Side-chain replacements in a minibinder against RghR

The target is the HTH-type transcriptional repressor RghR from Bacillota.

Target sequence: MSLGQAINKLAEEKNITKYRIAKNSGIPQTTLSEIASGKNLNPTIDTIEKIAKGIGVPVSELMKKAEELD

Starting minibinder sequence: SLKAELAADRVMEVVKEYLKGQNYSEKMAEDIYNKMVEAYVKAKKEGRSDFTIADEFLDIIAIAFRGNPNVKPLSEKEYDEIFEKSLKIVEEIN

Predicted structure:
């Protein structure tokens, strides 16, 4: 669940909704919702890169946040 | 919780303004309401912010609109309006 928690935490810190993250990422809103909630624990690397871009952070920062919340 | 139900009720009043004149079902409205109650309760248990609660409400609403072919998807402006109104409601109730 740490990746989903990291997404939610960064969204809160940056005051950006998941709707906007999904739009910026070019992924379906349902896909982002499943990852953020922890229903999908195995998103592809490509999807993770798109989410990080959609939030406006490097993939390394997203993954570091996920490790800190683990 | 009474707060979760109150928040979901008030946000549903907002949502219904955007559904007016469209062929939505009572089941769609009930599903949105129930999911918002669940999201509120879970977020409060986890110590999440008002922003996070309103974002979860927006996520639920947006997915429901997109998933119903008889309802027009929300415009970007309408997403912003619903989020702003939801956040204000959540802040007032918390």
């Amino acid at each position: 669940m740490s990746l989903g928690q990291a997404i939610n935490k960064l969204a809160e810190e940056k005051n950006i909704t998941k709707y906007r993250i999904a739009k910026n990422s070019g992924i379906p809103q349902t896909t982002l919702s499943e990852i953020a909630s922890g229903k999908n624990l195995n998103p592809t690397i490509d999807t993770i890169e798109k989410i990080a871009k959609g939030i406006g952070v490097p993939v390394s920062e997203l993954m570091k946040k996920a490790e800190e919340l683990d | 919780s009474l707060k979760a139900e109150l928040a979901a009720d008030r946000v549903m009043e907002v949502v219904k303004e955007y559904l007016k004149g469209q062929n939505y079902s009572e089941k769609m409205a009930e599903d949105i309401y129930n999911k918002m109650v669940e999201a509120y309760v879970k977020a409060k248990k986890e110590g999440r912010s008002d922003f996070t609660i309103a974002d979860e409400f927006l996520d639920i609403i947006a997915i429901a609109f997109r998933g119903n072919p008889n309802v027009k998807p929300l415009s970007e402006k309408e997403y912003d309006e619903i989020f702003e109104k939801s956040l204000k409601i959540v802040e007032e109730i918390n």

All structures and binding effects described here are computational predictions, and none is an experimental measurement.

Trial 1 makes the replacement D55S in helix 3 of the binder, and the variant ranks worse than the starting design, which serves as the current lead. D55 lies against target T17 and K18, forming a hydrogen bond to the K18 backbone and a salt bridge with its side chain. The serine variant cannot be placed reliably on the target, but the loss of negative charge beside this lysine is a plausible cost.

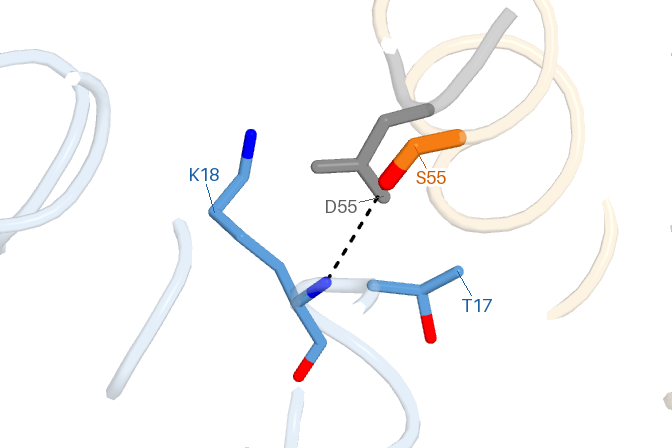
D55S beside target T17 and K18, with the old side chain in gray, the new one in orange and target residues in blue. Each close-up shows one of several predicted models, with close polar atoms joined by dashes; only those that persist from model to model count as bonds in the text.

In trial 2, the neighboring replacement E56R is predicted to be deleterious. Binder E56 also forms a salt bridge with target K18, so arginine would turn an attraction into a repulsion. This remains an inference, since the modelled binding mode of the variant is uncertain.

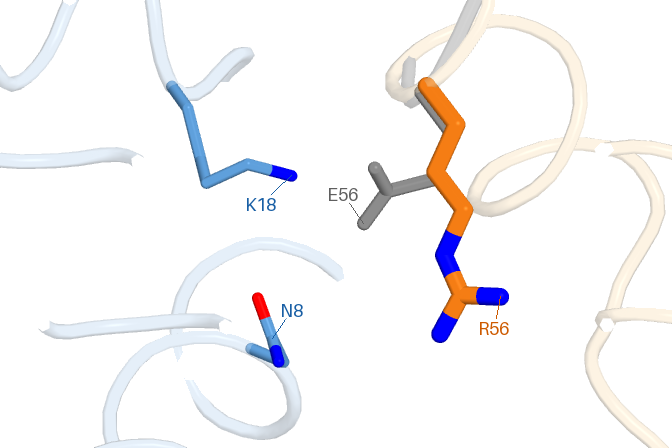
E56R with target N8 and K18.

Trial 3 introduces Y79R in helix 4 and scores far below the current lead. The original tyrosine rests against target Y19, whereas the arginine variant yields no dependable arrangement of the complex. A long, charged side chain is costly to remove from water and may be poorly accommodated against this aromatic surface.

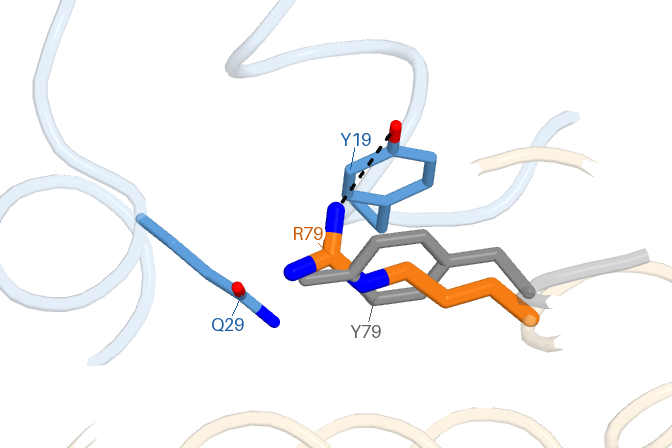
Y79R with target Y19 and Q29.

D55Y, in trial 4, is predicted to be severely damaging. No trustworthy binding geometry emerges to set against the contacts of binder D55 with target T17 and K18. Tyrosine removes the charge, and its ring is probably too bulky for a site so close to the target backbone, which could explain why it fares worse than serine.

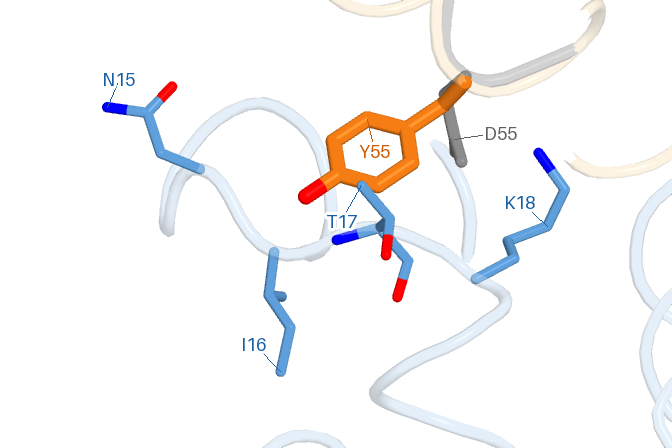
D55Y, laid onto the earlier design's pose, with target N15, I16, T17 and K18.

Trial 5 places I63K in helix 3 and is predicted to destabilize the complex. Isoleucine packs against target T30, but lysine finds no lasting partner, and the hydrogen bond from binder D59 to target Q29 also disappears. A branched hydrophobic side chain seems better suited than a flexible cation to the partly nonpolar surface of threonine.

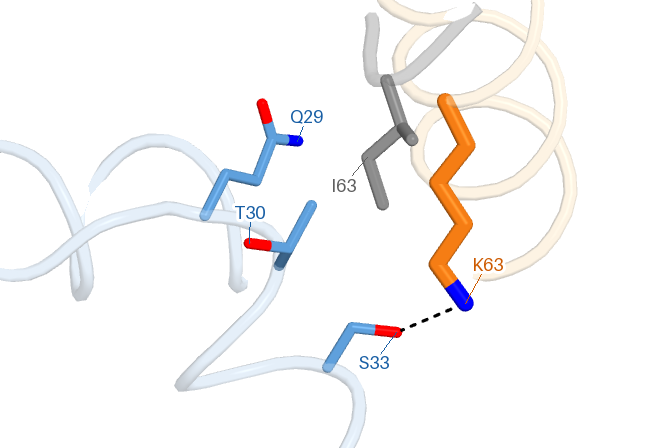
I63K with target Q29, T30 and S33.

In trial 6, Y79L is predicted to be neutral, and it is not carried forward. Leucine lies against target Y19 as tyrosine does. The contact therefore appears to need neither an aromatic ring nor a hydroxyl from the binder, since an aliphatic side chain serves about equally well.

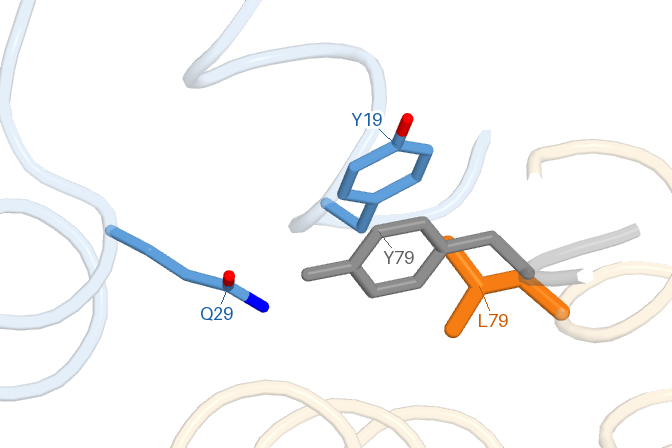
Y79L with target Y19 and Q29.

Trial 7 combines D59P in helix 3 with F83Y in helix 4, and the pair ranks far worse. In the current lead, D59 touches target K18 and hydrogen-bonds to target Q29 and S33, while F83 rests on target T17. The variant's position on the target is unresolved. Proline cannot supply those hydrogen bonds and tends to break helices, and tyrosine adds a hydroxyl to a packing residue, but the penalty cannot be divided between them.

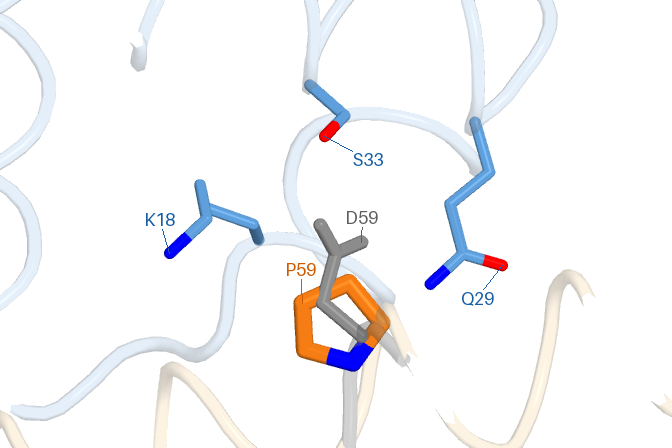
D59P, laid onto the earlier design's pose, with target K18, Q29 and S33.

Trial 8 makes the single replacement D59A, which scores below the current lead. The resulting complex is too uncertain for its contacts to be read. Because alanine is well suited to helices, the likelier cause is removal of the carboxylate that accepts hydrogen bonds from target Q29 and S33.

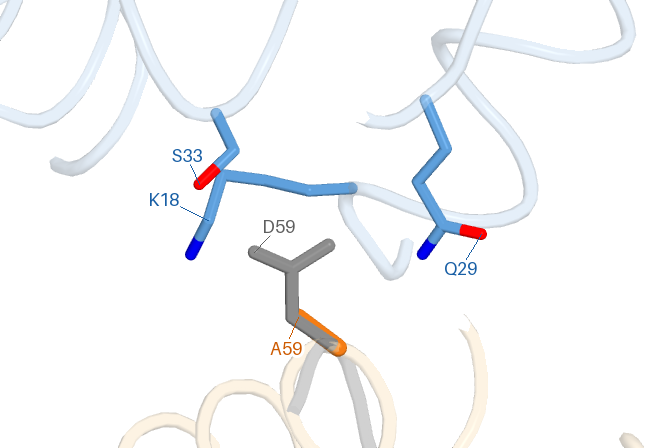
D59A with target K18, Q29 and S33.

With D59H, trial 9 also ranks worse. Histidine contacts target K18, Q29, L32 and S33 and hydrogen-bonds to both the side chain and the backbone of Q29. Elsewhere, binder L58 gains packing on target Y19, and binder S49 loses its packing on target E12. The broader contact may fail to compensate for losing the hydrogen bond to S33 and the negative charge near K18.

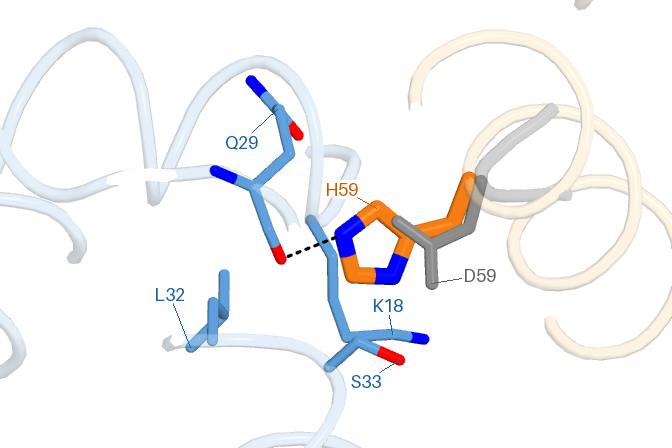
D59H with target K18, Q29, L32 and S33.

Trial 10 pairs R48Y, in the loop before helix 3, with R66N in that helix; together they are predicted to be strongly beneficial, and the variant becomes the current lead. Binder R48 only grazes target N8 and K9, and Y48 is similarly tenuous against target Q5 and N8. Binder R66 has no persistent contact, while N66 brushes target Q29. Binder T52 gains packing on target N8, and binder S49 ceases to pack on target E12. These modest shifts do not explain so large a gain. Removing positive charge opposite a lysine- and arginine-bearing surface may help, but neither replacement can be credited alone.

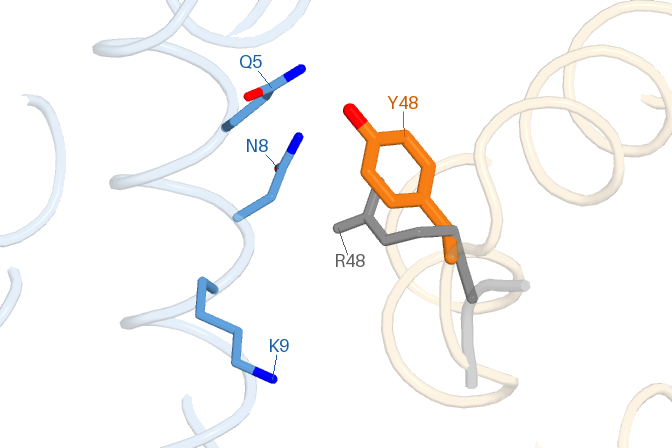
R48Y with target Q5, N8 and K9.

In trial 11, A62T in helix 3 is predicted to be deleterious relative to the new lead. Alanine scarcely reaches target Q29, whereas threonine hydrogen-bonds to it, and binder E76 gains packing on target R20. The added contacts do not account for the result; the lower helix propensity or extra bulk of threonine may outweigh them.

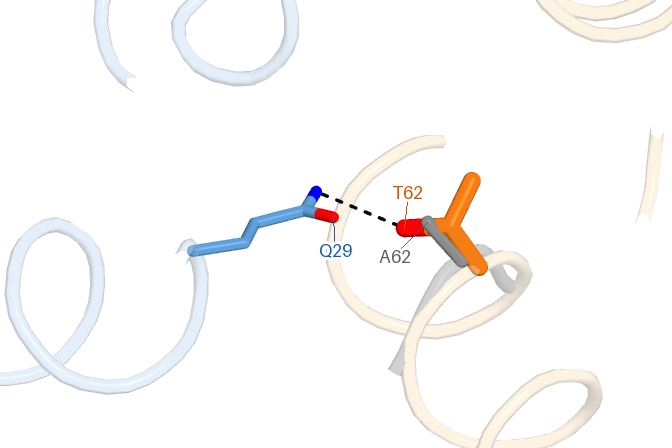
A62T with target Q29.

Trial 12 joins D55S with Y79V and scores about level with the current lead, so neither is retained. Binder S55 keeps the packing on target T17 and the hydrogen bond to the K18 backbone but lacks the salt bridge, and binder V79 still meets target Y19. Around them, binder Y48 gains contact with target K9, the binder S49 backbone bonds to target E12, and binder F51 trades target E12 for T17. Binder T52 and L58 lose their packing on target N8 and T17, respectively. Since D55S alone ranks worse in trial 1, valine may offset its cost, although the lead has also changed in between.

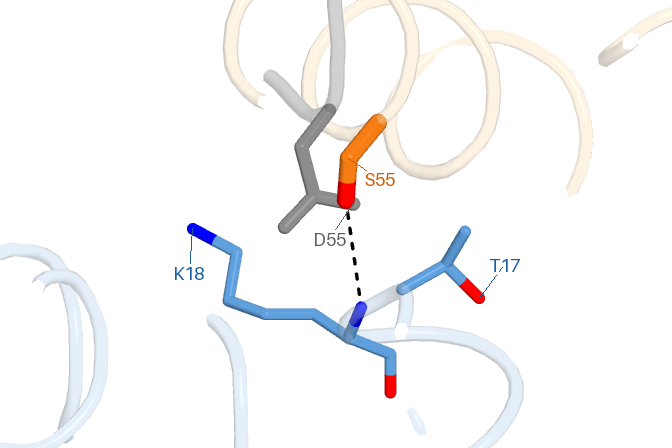
D55S with target T17 and K18.

D55Q, the replacement in trial 13, is predicted to destabilize the complex greatly. The variant has no well-defined placement on the target. Glutamine can form hydrogen bonds, but it is uncharged and longer than aspartate, which suggests that the fit against target T17 and K18 depends on short reach as well as charge.

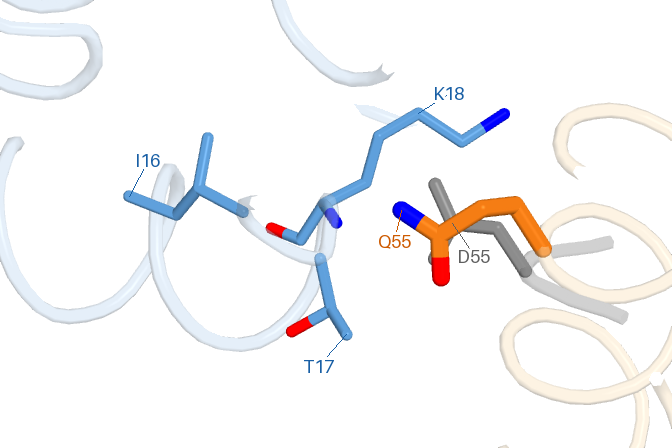
D55Q with target I16, T17 and K18.

Trial 14 introduces Y48K in the binder loop and ranks worse. The faint contact of tyrosine with target Q5 and N8 gives way to a faint contact with N8 alone, and binder E56 loses its salt bridge with target K18. The result is consistent with positive charge being unfavorable at position 48, though the ring itself may also contribute.

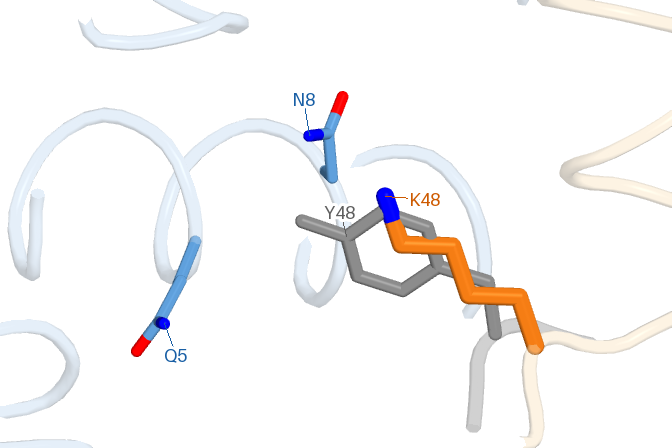
Y48K with target Q5 and N8.

In trial 15, E56D is predicted to be advantageous, and it joins R48Y and R66N in the current lead. Both acids form a salt bridge with target K18, so the contacts alone do not distinguish them. Aspartate is shorter by a methylene group and may give up less conformational freedom when it pairs with the lysine.

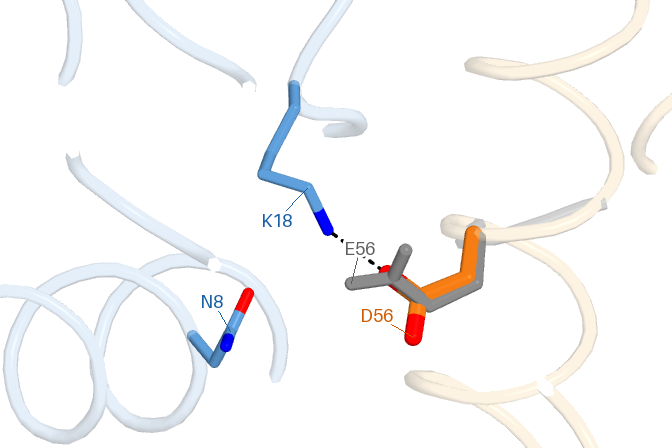
E56D with target N8 and K18.

Trial 16, T52S in helix 3, scores below this lead. Threonine packs against target N8, while serine makes only glancing contact with target N8 and E12. Both carry a hydroxyl, so the methyl group of threonine probably provides the useful packing.

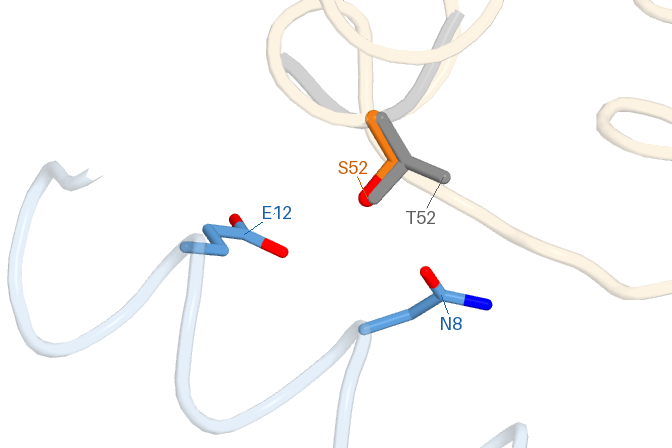
T52S with target N8 and E12.

Trial 17 applies D55S alone to the current lead, where it is predicted to be deleterious. Serine preserves the hydrogen bond to the target K18 backbone but loses the salt bridge and the packing on T17 and K18. Binder L58 and A62 gain contact with target Y19, while binder D59 loses its hydrogen bond to target S33 and binder E76 its packing on target K23. The backbone bond by itself apparently cannot stand in for the full set of aspartate interactions.

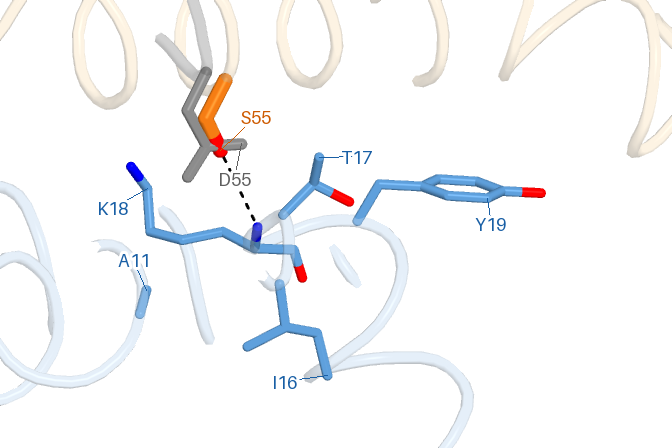
D55S with target A11, I16, T17, K18 and Y19.

In trial 18, F51Q in helix 3 ranks far worse. Phenylalanine spreads across target A11, E12, N15 and I16, where a helix runs into a loop, and glutamine retains only the contact with E12. A broad hydrophobic ring presumably covers the nonpolar portions of these residues in a way that a flexible amide cannot.

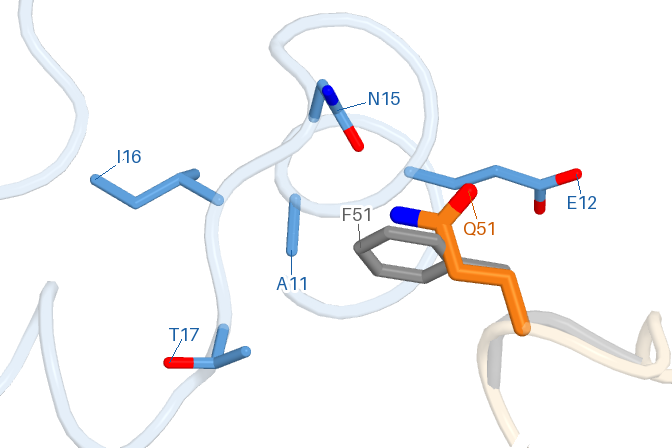
F51Q with target A11, E12, N15, I16 and T17.

Trial 19 makes the replacement Y79A, which is predicted to stabilize the complex substantially and is carried forward. Alanine still touches target Y19, and binder L58 and A62 now pack against that ring too, although binder E76 loses its packing and salt bridge with target K23. A small side chain may let Y19 settle between binder helices 3 and 4. The same L58 and A62 contacts arise in the worse-ranked variant of trial 17, however, so they are not sufficient for a gain.

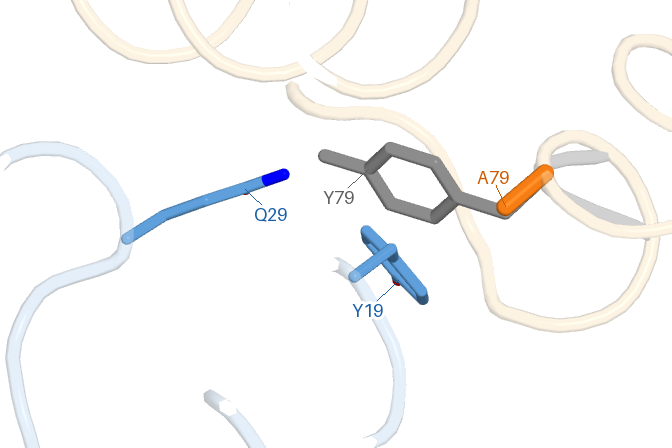
Y79A with target Y19 and Q29.

The best design overall carries R48Y, E56D, R66N and Y79A. It ranks far better than the starting design, and its interface is predicted with confidence.

Final sequence: SLKAELAADRVMEVVKEYLKGQNYSEKMAEDIYNKMVEAYVKAKKEGYSDFTIADDFLDIIAIAFNGNPNVKPLSEKEADEIFEKSLKIVEEIN

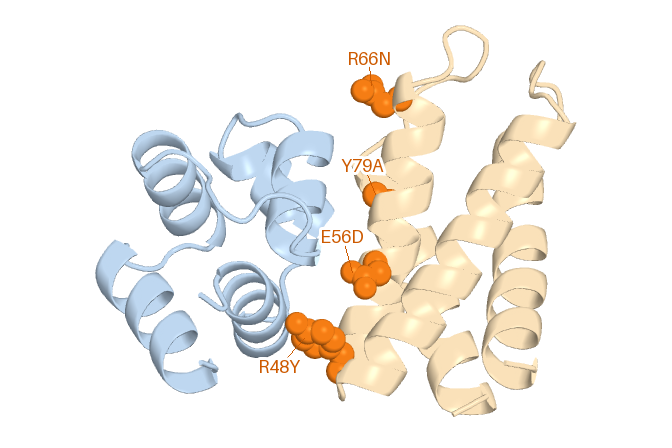
The whole final complex, with the target in pale blue, the binder in pale orange and side chains that differ from the start as orange spheres.

The predictions favor a binder whose helix 3 presents short acidic side chains around target K18. Aspartate is preferred at binder position 55, where it engages both the backbone and the charge of that lysine; at 56, where it adds a salt bridge; and at 59, where it hydrogen-bonds to target Q29 and S33. On helix 4, binder E76 and D80 extend the acidic surface to target R20, although neither is varied here.

Around these charges, the predictions favor packing groups of suitable size: phenylalanine at binder position 51 against target A11, E12, N15 and I16, threonine at 52 against target N8, and isoleucine at 63 against target Q29 and T30. Tyrosine is preferred to lysine at binder position 48, beside target Q5 and N8. Target Y19 is best accommodated by alanine at binder position 79, alongside binder L58 and A62, while binder F83, never replaced on its own, covers target T17.

The predictions disfavor positive charge at binder positions 48, 56, 63 and 79, longer or uncharged side chains at 55, loss of the aspartate at 59, and glutamine in place of the ring at 51. An added hydrogen bond or a broader contact does not by itself improve predicted binding, as threonine at 62 and histidine at 59 illustrate.